User: The target is a GHKL domain-containing protein from Bacteroidota, possibly just one domain of it.

Target sequence: MSLSDLLRYQLYDSARPEVLLTSDIHFLNDCLNLEKIRRDHFDFTISKEGQISGIQVPPFLFITFVENAIKHSLDPDHISYVQVYFHIIGSILIFTCINSKPVKEMRADNPGGLGLINVKRRLELLFGTKHELLINETEDLYTVKLTIKL

Starting binder, a 94-residue minibinder: NKKIKKLNKKFKKDMEKILKKYKGSPAVDVLLKFGDVVDYYVLDYDLTDDEALEIIDEFFEKLEKQYSPEDYPLFSYVKMASHSWIEAIKKLKQ

Backbone model:
């Protein structure tokens, strides 16, 4: 199948408001595996707890968080990692994305967190009061925790 | 005897043409043109090297400057999908 056929199916036939969470998880796993192949010092995990099968979510919900985690974990001289966690408790989905931080910070020419400002706006439009986004940063780790009441 | 650098130079030019020609078009339409160009170079000319992947990344960096942030999750999806697809094509040729 050509890329344009794949994209036409996903972009136009995605009129459905939701997609299977398991399909999104498979896509994220493929992306993280590719990054592991391309980088010598990168590893990742995707952990799942609870009844994940059959859960549906809006499309493209997690990809920006994972992309940001990949970008901000980049460290050419040291081990880096991304850990993704999906936990279903009843009607509540908890998504956690943790990335390691580079040991030596790059020059601080980039404003931090700009991509996440836009994700916060989208989450407010999609879920309103039914979501909570928490961001915690330590010296070594950056953590995003998104809780959604399905 | 193909020169991969020449192919990547043409690929980059075609990506830049998309950005110029379709500026202001709906994001989905631009992404479909992106897919057509990637198909051409990957399927017809076996262009699957790291420089081609960098050209795709650069395309999306420039594309984001032309669109509102509401489109960024879609751009992230398509960028990552194209990388995965190219890797799959590369493996099939081996």
């Amino acid at each position: 199948m050509s890329l344009s056929d794949l994209l036409r199916y996903q972009l136009y036939d995605s009129a459905r408001p939701e997609v299977l969470l398991t399909s999104d998880i498979h896509f994220l796993n493929d992306c993280l595996n590719l990054e592991k192949i391309r980088r010598d010092h990168f590893d990742f995990t995707i952990s799942k707890e609870g009844q994940i099968s059959g859960i549906q979510v809006p499309p493209f919900l997690f990809i920006t968080f994972v992309e940001n985690a990949i970008k901000h974990s980049l460290d050419p001289d040291h081990i880096s990692y991304v850990q993704v966690y999906f936990h279903i408790i009843g009607s509540i989905l908890i998504f956690t994305c943790i990335n390691s931080k580079p040991v030596k910070e790059m020059r601080a020419d980039n404003p931090g967190g700009l991509g996440l400002i836009n994700v916060k706006r989208r989450l407010e439009l999609l879920f309103g009061t039914k979501h909570e986004l928490l961001i915690n940063e330590t010296e070594d780790l950056y953590t995003v925790k998104l809780t959604i009441k399905l | 005897n193909k020169k991969i650098k020449k192919l990547n130079k043409k690929f980059k030019k075609d990506m830049e043409k998309i950005l110029k020609k379709y500026k202001g078009s709906p994001a989905v339409d631009v992404l479909l043109k992106f897919g057509d160009v990637v198909d051409y170079y990957v399927l017809d000319y076996d262009l699957t090297d790291d420089e081609a992947l960098e050209i795709i990344d650069e395309f999306f960096e420039k594309l984001e400057k032309q669109y509102s942030p509401e489109d960024y999750p879609l751009f992230s999806y398509v960028k990552m999908a194209s990388h995965s697809w190219i890797e799959a094509i590369k493996k099939l040729k081996q």

Where does it sit?

Reply: Its second and fourth helices lie against a mostly helical site. The target offers nonpolar Leu3, Leu7, Leu11, Leu34 and Phe60 there, alongside charged Arg38 and Glu67. Every structure, gain, loss and tie here is a computational estimate, not a measurement. Each candidate is compared with the reference, the best design so far.

User: Evaluate K79S: better binder, worse binder, or equivalent?

Reply: A much worse binder, by prediction. Lys79, in the binder's fourth helix, forms a salt bridge with target Glu67. Serine is short and uncharged, and the candidate has no reliable placement, so the starting design probably depends on that pairing.

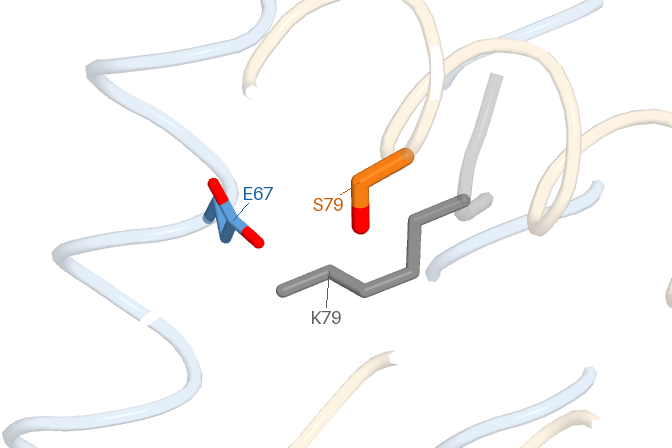
K79S near target Glu67, overlaid on the earlier pose, with the old side chain gray, the new one orange and target residues blue. Only one of the repeated predictions is pictured each time, with dashes for its possible hydrogen bonds; only those that persist from model to model count as bonds in the text.

User: Would G35I/M80F/A81M bind better or worse than the reference?

Reply: Far better, the predictions say, and it becomes the reference. In the second helix, Gly35 only grazes the target, whereas isoleucine rests against target Leu3, Ser4, Leu7 and Leu11. Phe80 keeps methionine's contacts with target Cys31 and Glu67, trading Phe27 and Ile63 for Ile70. Position 81 moves from target Phe27 to Leu7, Cys31 and Leu34. The binder shifts, giving up hydrogen bonds to target Ser4. Larger nonpolar side chains plausibly fill the interface better, though no single replacement can take the credit.

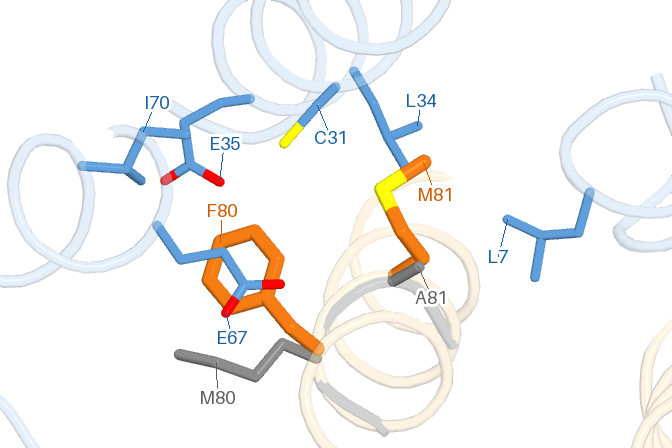
M80F and A81M near target Leu7, Cys31, Leu34 and Glu67, with the old binder overlaid on the new pose.

User: Does M81F/W85V reduce affinity?

Reply: Yes, predicted affinity drops sharply, and no dependable complex emerges. Binder Trp85 covers target Ser2, Leu3, Leu6 and Leu34 and hydrogen-bonds to the backbone of Met1. Valine lacks both that breadth and the donor, while a rigid ring at 81 may fit poorly where methionine bends. Either could be responsible.

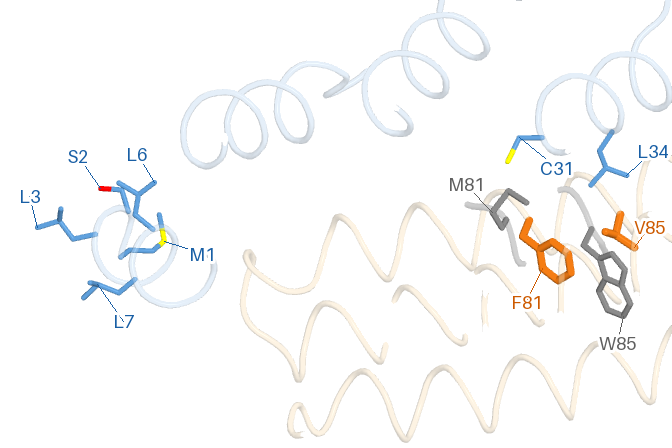
W85V and M81F near target Met1, Leu3, Leu7 and Leu34.

User: Is V28I/V78M/E87A an improvement or a regression?

Reply: A large predicted regression, with the docking left uncertain. Binder Val28 touches target Leu11, and Val78 skims Leu7 and Leu11, so enlarging them may crowd that area. Alanine at 87 also cannot keep glutamate's salt bridge to target Arg38. These effects can't be separated here.

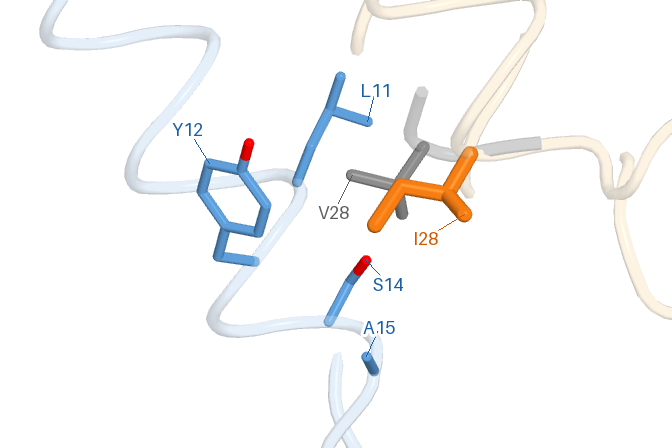
V28I near target Leu11 and Tyr12.

User: I'm worried I35K might wreck binding. Should I be?

Reply: Yes, binding is predicted to worsen greatly. Binder Ile35 nestles among target Leu3, Leu7 and Leu11. Lysine would bring a charge into that greasy patch, which likely explains why the candidate finds no convincing position.

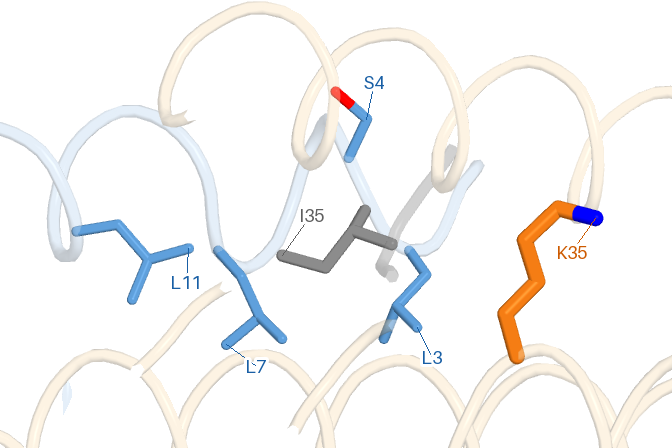
I35K near target Leu3, Ser4, Leu7 and Leu11, overlaid on the earlier pose.

User: Would L31N/L74V be a step backward?

Reply: Yes, a long one in the predictions, with no trustworthy pose. Binder Leu31 and Leu74 both meet target Leu11, and Leu74 also reaches Phe60. Asparagine is polar and valine shorter, so together they probably strip nonpolar cover from this patch.

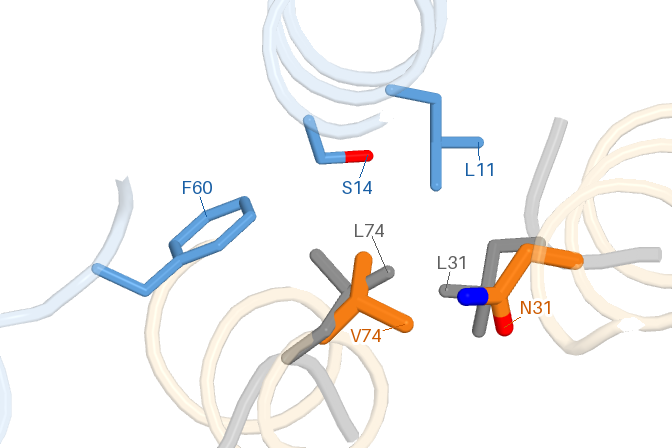
L74V and L31N near target Leu11 and Phe60.

User: Evaluate I35V/M81A/W85F: better, worse, or equivalent?

Reply: Much worse, as modelled, and its placement is unresolved. Each replacement shrinks a binder side chain lying against the target's leucines, and phenylalanine cannot make tryptophan's hydrogen bond to target Met1. Staying nonpolar seems insufficient when this much volume goes.

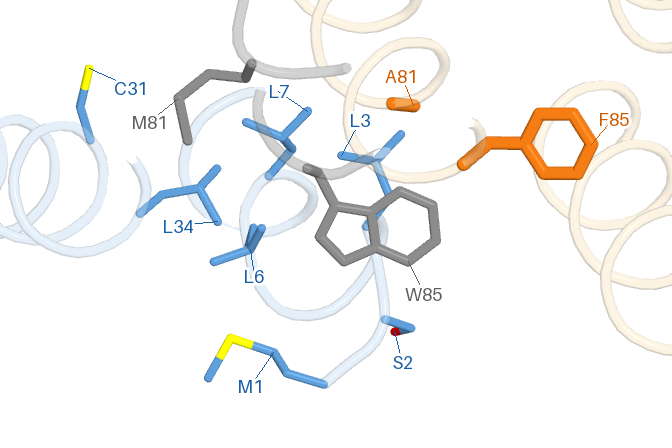
W85F and M81A near target Met1, Leu3, Leu7 and Leu34, overlaid on the earlier pose.

User: Would F80L bind better or worse than the reference?

Reply: Far worse, by prediction. Binder Phe80 spans target Cys31, Glu67 and Ile70, while leucine keeps only Glu67. Binder Tyr77 gains target Phe27 but loses its hydrogen bond to Gln10. The broad ring apparently bridges a space that leucine cannot.

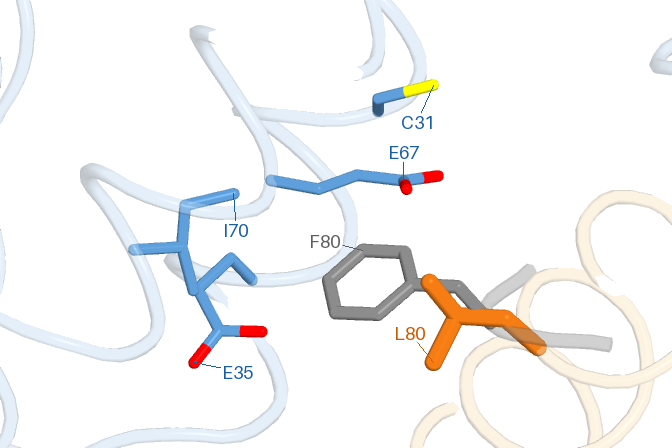
F80L near target Cys31, Glu67 and Ile70.

User: Does L32I/K91L reduce affinity?

Reply: Yes, computed affinity falls steeply. Ile32 keeps leucine's contacts with target Leu11 and Tyr12 and adds Arg8. Near the binder's C-terminus, Lys91 lies along target Arg38 and pairs with Asp40, whereas leucine only brushes Ile37 and Arg38. Binder Leu92 also leaves target Ile37. The lost salt bridge is a plausible cause, but it isn't isolated.

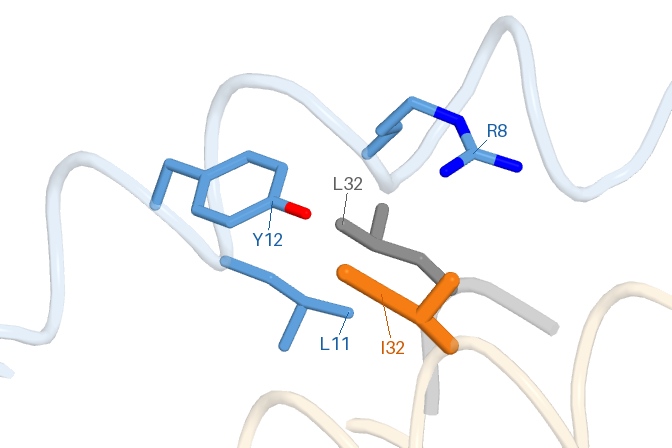
L32I near target Arg8, Leu11 and Tyr12.

User: Is M15L/L74M an improvement or a regression?

Reply: A predicted improvement, and both replacements carry forward. Position 15, in the binder's first helix, has no consistent target contact either way. Met74 meets target Leu11 and Phe60 just as leucine does, while binder Pro73 gains target Arg122 and Val78 settles against Leu11. Flexible methionine may let its neighbors seat better, though M15L could contribute from within the binder.

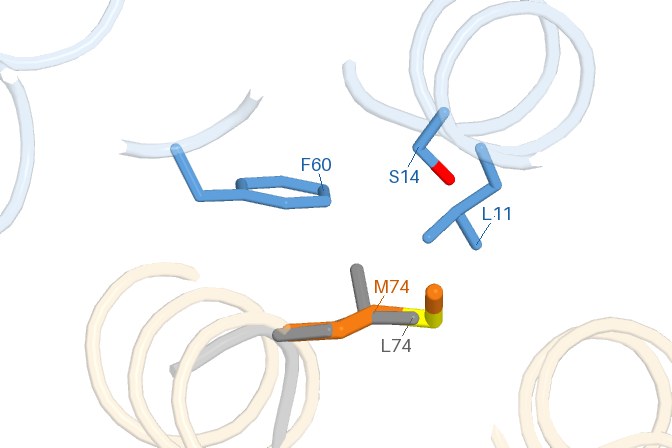
L74M near target Leu11 and Phe60.

User: I'm worried S82F might wreck binding. Should I be?

Reply: Yes, it is predicted to be much weaker. Binder Ser82 hardly reaches target Leu3. Phenylalanine gains Leu7, but binder Ile35 and Val38 come off Leu3, and binder Asp39 trades contact with Ser2 for Ser4. The ring seems to displace existing packing.

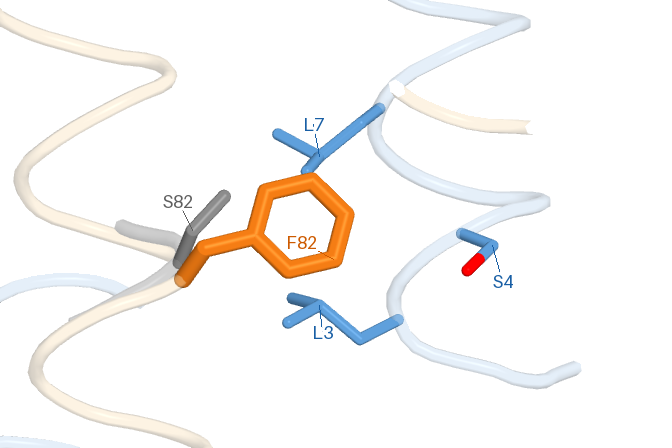
S82F near target Leu3, Ser4 and Leu7.

User: Would E87L be a step backward?

Reply: No, the prediction is more like standing still, so the reference stays. Both side chains lie against target Arg38, although binder Tyr77 loses its hydrogen bond to target Gln10. Glutamate's salt bridge appears in only some models of the reference, which suggests its charge is dispensable.

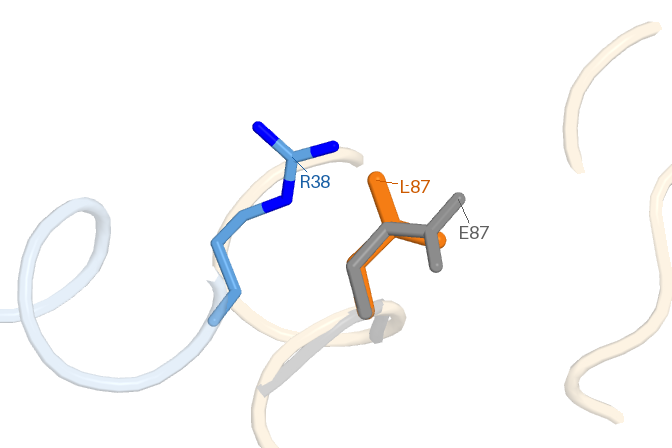
E87L beside target Arg38.

User: Evaluate L92F: better, worse, or equivalent?

Reply: A much worse binder, computationally. Binder Leu92 rests on target Ile37, but phenylalanine meets Leu125 instead. The pose shifts, and binder Asp39 and Leu43 lose packing near the target's N-terminus. Extra bulk at this end may pull the binder out of register.

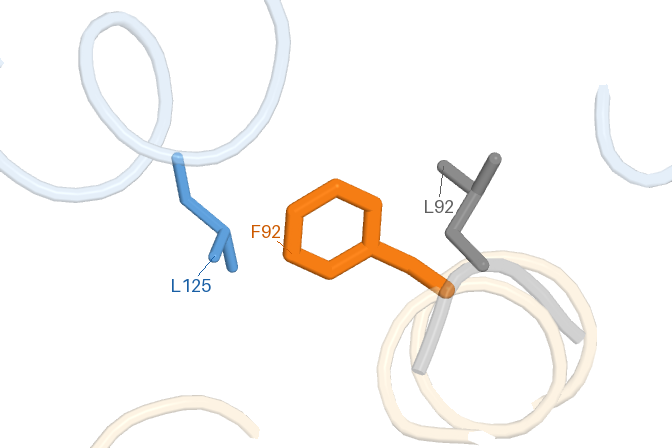
L92F near target Leu125, with the old binder overlaid on the new pose.

User: Would V28W/Y77R/S82I bind better or worse than the reference?

Reply: Far worse, by prediction, with no credible arrangement. Binder Tyr77 sits among target Leu7, Phe60 and Ile63 and hydrogen-bonds to Gln10. Arginine would put a charge in that largely nonpolar spot, while the other replacements add bulk near target Leu11 and Leu3. Any of them could contribute.

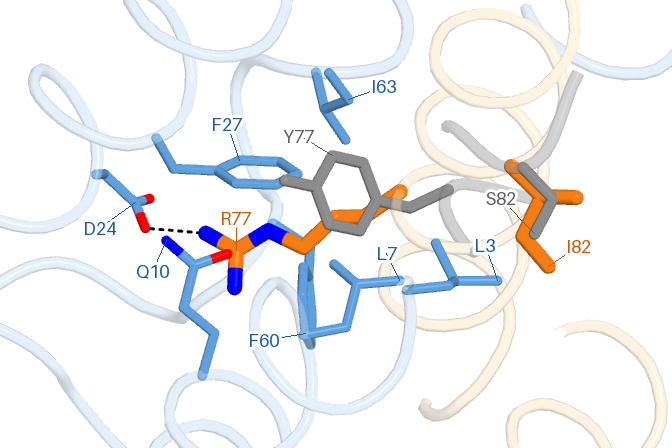
Y77R and S82I near target Leu3, Leu7, Gln10, Phe60 and Ile63.

User: Does V78I reduce affinity?

Reply: Yes, modelled affinity decreases greatly. Both side chains touch target Leu11, but the pose shifts and binder Pro73 leaves target Arg122. Space may be too tight for another carbon, though the contacts hardly explain so large a loss.

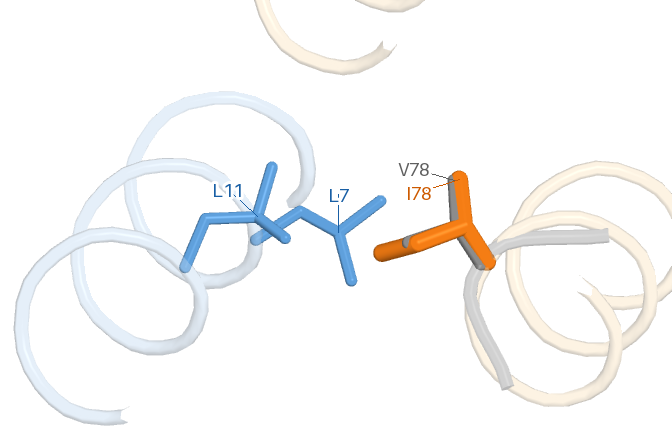
V78I near target Leu7 and Leu11.

User: Is L32W an improvement or a regression?

Reply: A predicted regression. Tryptophan keeps target Arg8 and Leu11 but swaps Tyr12 for Ser4. Binder Asp39 gains a hydrogen bond to target Ser4, yet binder Leu31, Tyr77 and Met81 each lose an interaction. The large ring probably unsettles the surrounding fit.

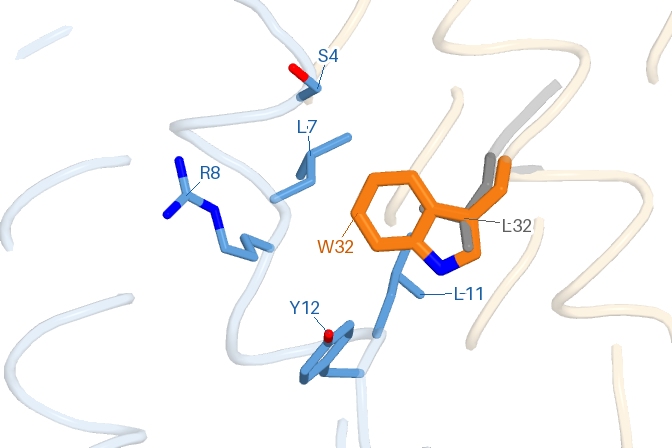
L32W near target Ser4, Arg8, Leu11 and Tyr12.

User: I'm worried P73V might wreck binding. Should I be?

Reply: No, it is predicted to enhance it, and it becomes the reference. Binder Pro73 touches target Arg122, whereas valine leans on Phe60, joining binder Met74 and Tyr77. That nonpolar partner plausibly suits it, and removing proline may also relax the helix.

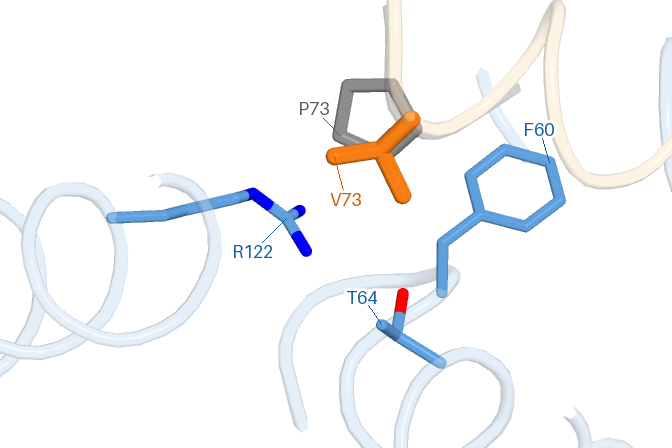
P73V near target Phe60, Thr64 and Arg122.

User: Which design is best overall?

Reply: The one carrying M15L/G35I/P73V/L74M/M80F/A81M, predicted to bind far better than the start, with a confidently modelled interface.

Final sequence: NKKIKKLNKKFKKDLEKILKKYKGSPAVDVLLKFIDVVDYYVLDYDLTDDEALEIIDEFFEKLEKQYSPEDYVMFSYVKFMSHSWIEAIKKLKQ

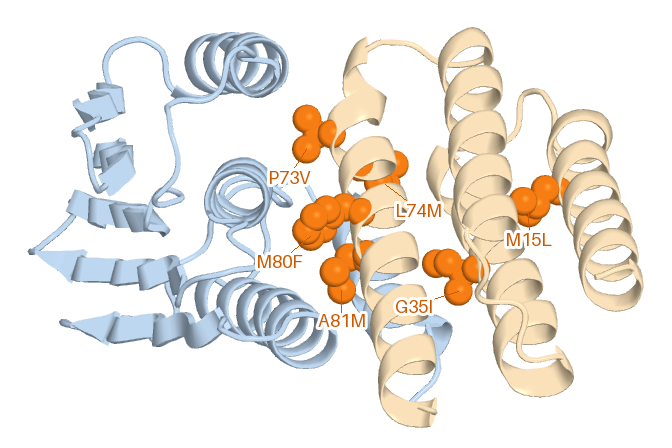
The final complex, with the target pale blue, the binder pale orange and side chains that differ from the start as orange spheres.

User: What does this target want from a binder?

Reply: The predictions favor closely fitted nonpolar cover. Over the target's Leu3, Leu7 and Leu11, that comes from binder Ile35, flanked by Leu31, Leu32 and a small Val78. Around target Phe60, the favored set is Val73, Met74 and Tyr77. Position 80 prefers an aromatic ring to leucine for reaching target Cys31 and Ile70, while flexible Met81 and broad Trp85 cover target Leu34.

Polar contacts complete the modelled fit: binder Asp39 and Trp85 hydrogen-bond to the target's N-terminal backbone, Tyr77 to target Gln10, and Lys91 pairs with target Asp40. Lys79 appears important in the starting design, although its salt bridge is absent from the final one. Position 87 accepts glutamate or leucine.

The predictions disfavor a charge at 35, shrinking the central nonpolar side chains, and adding bulk at 32, 78, 82 or 92, where a larger residue tends to cost contacts elsewhere.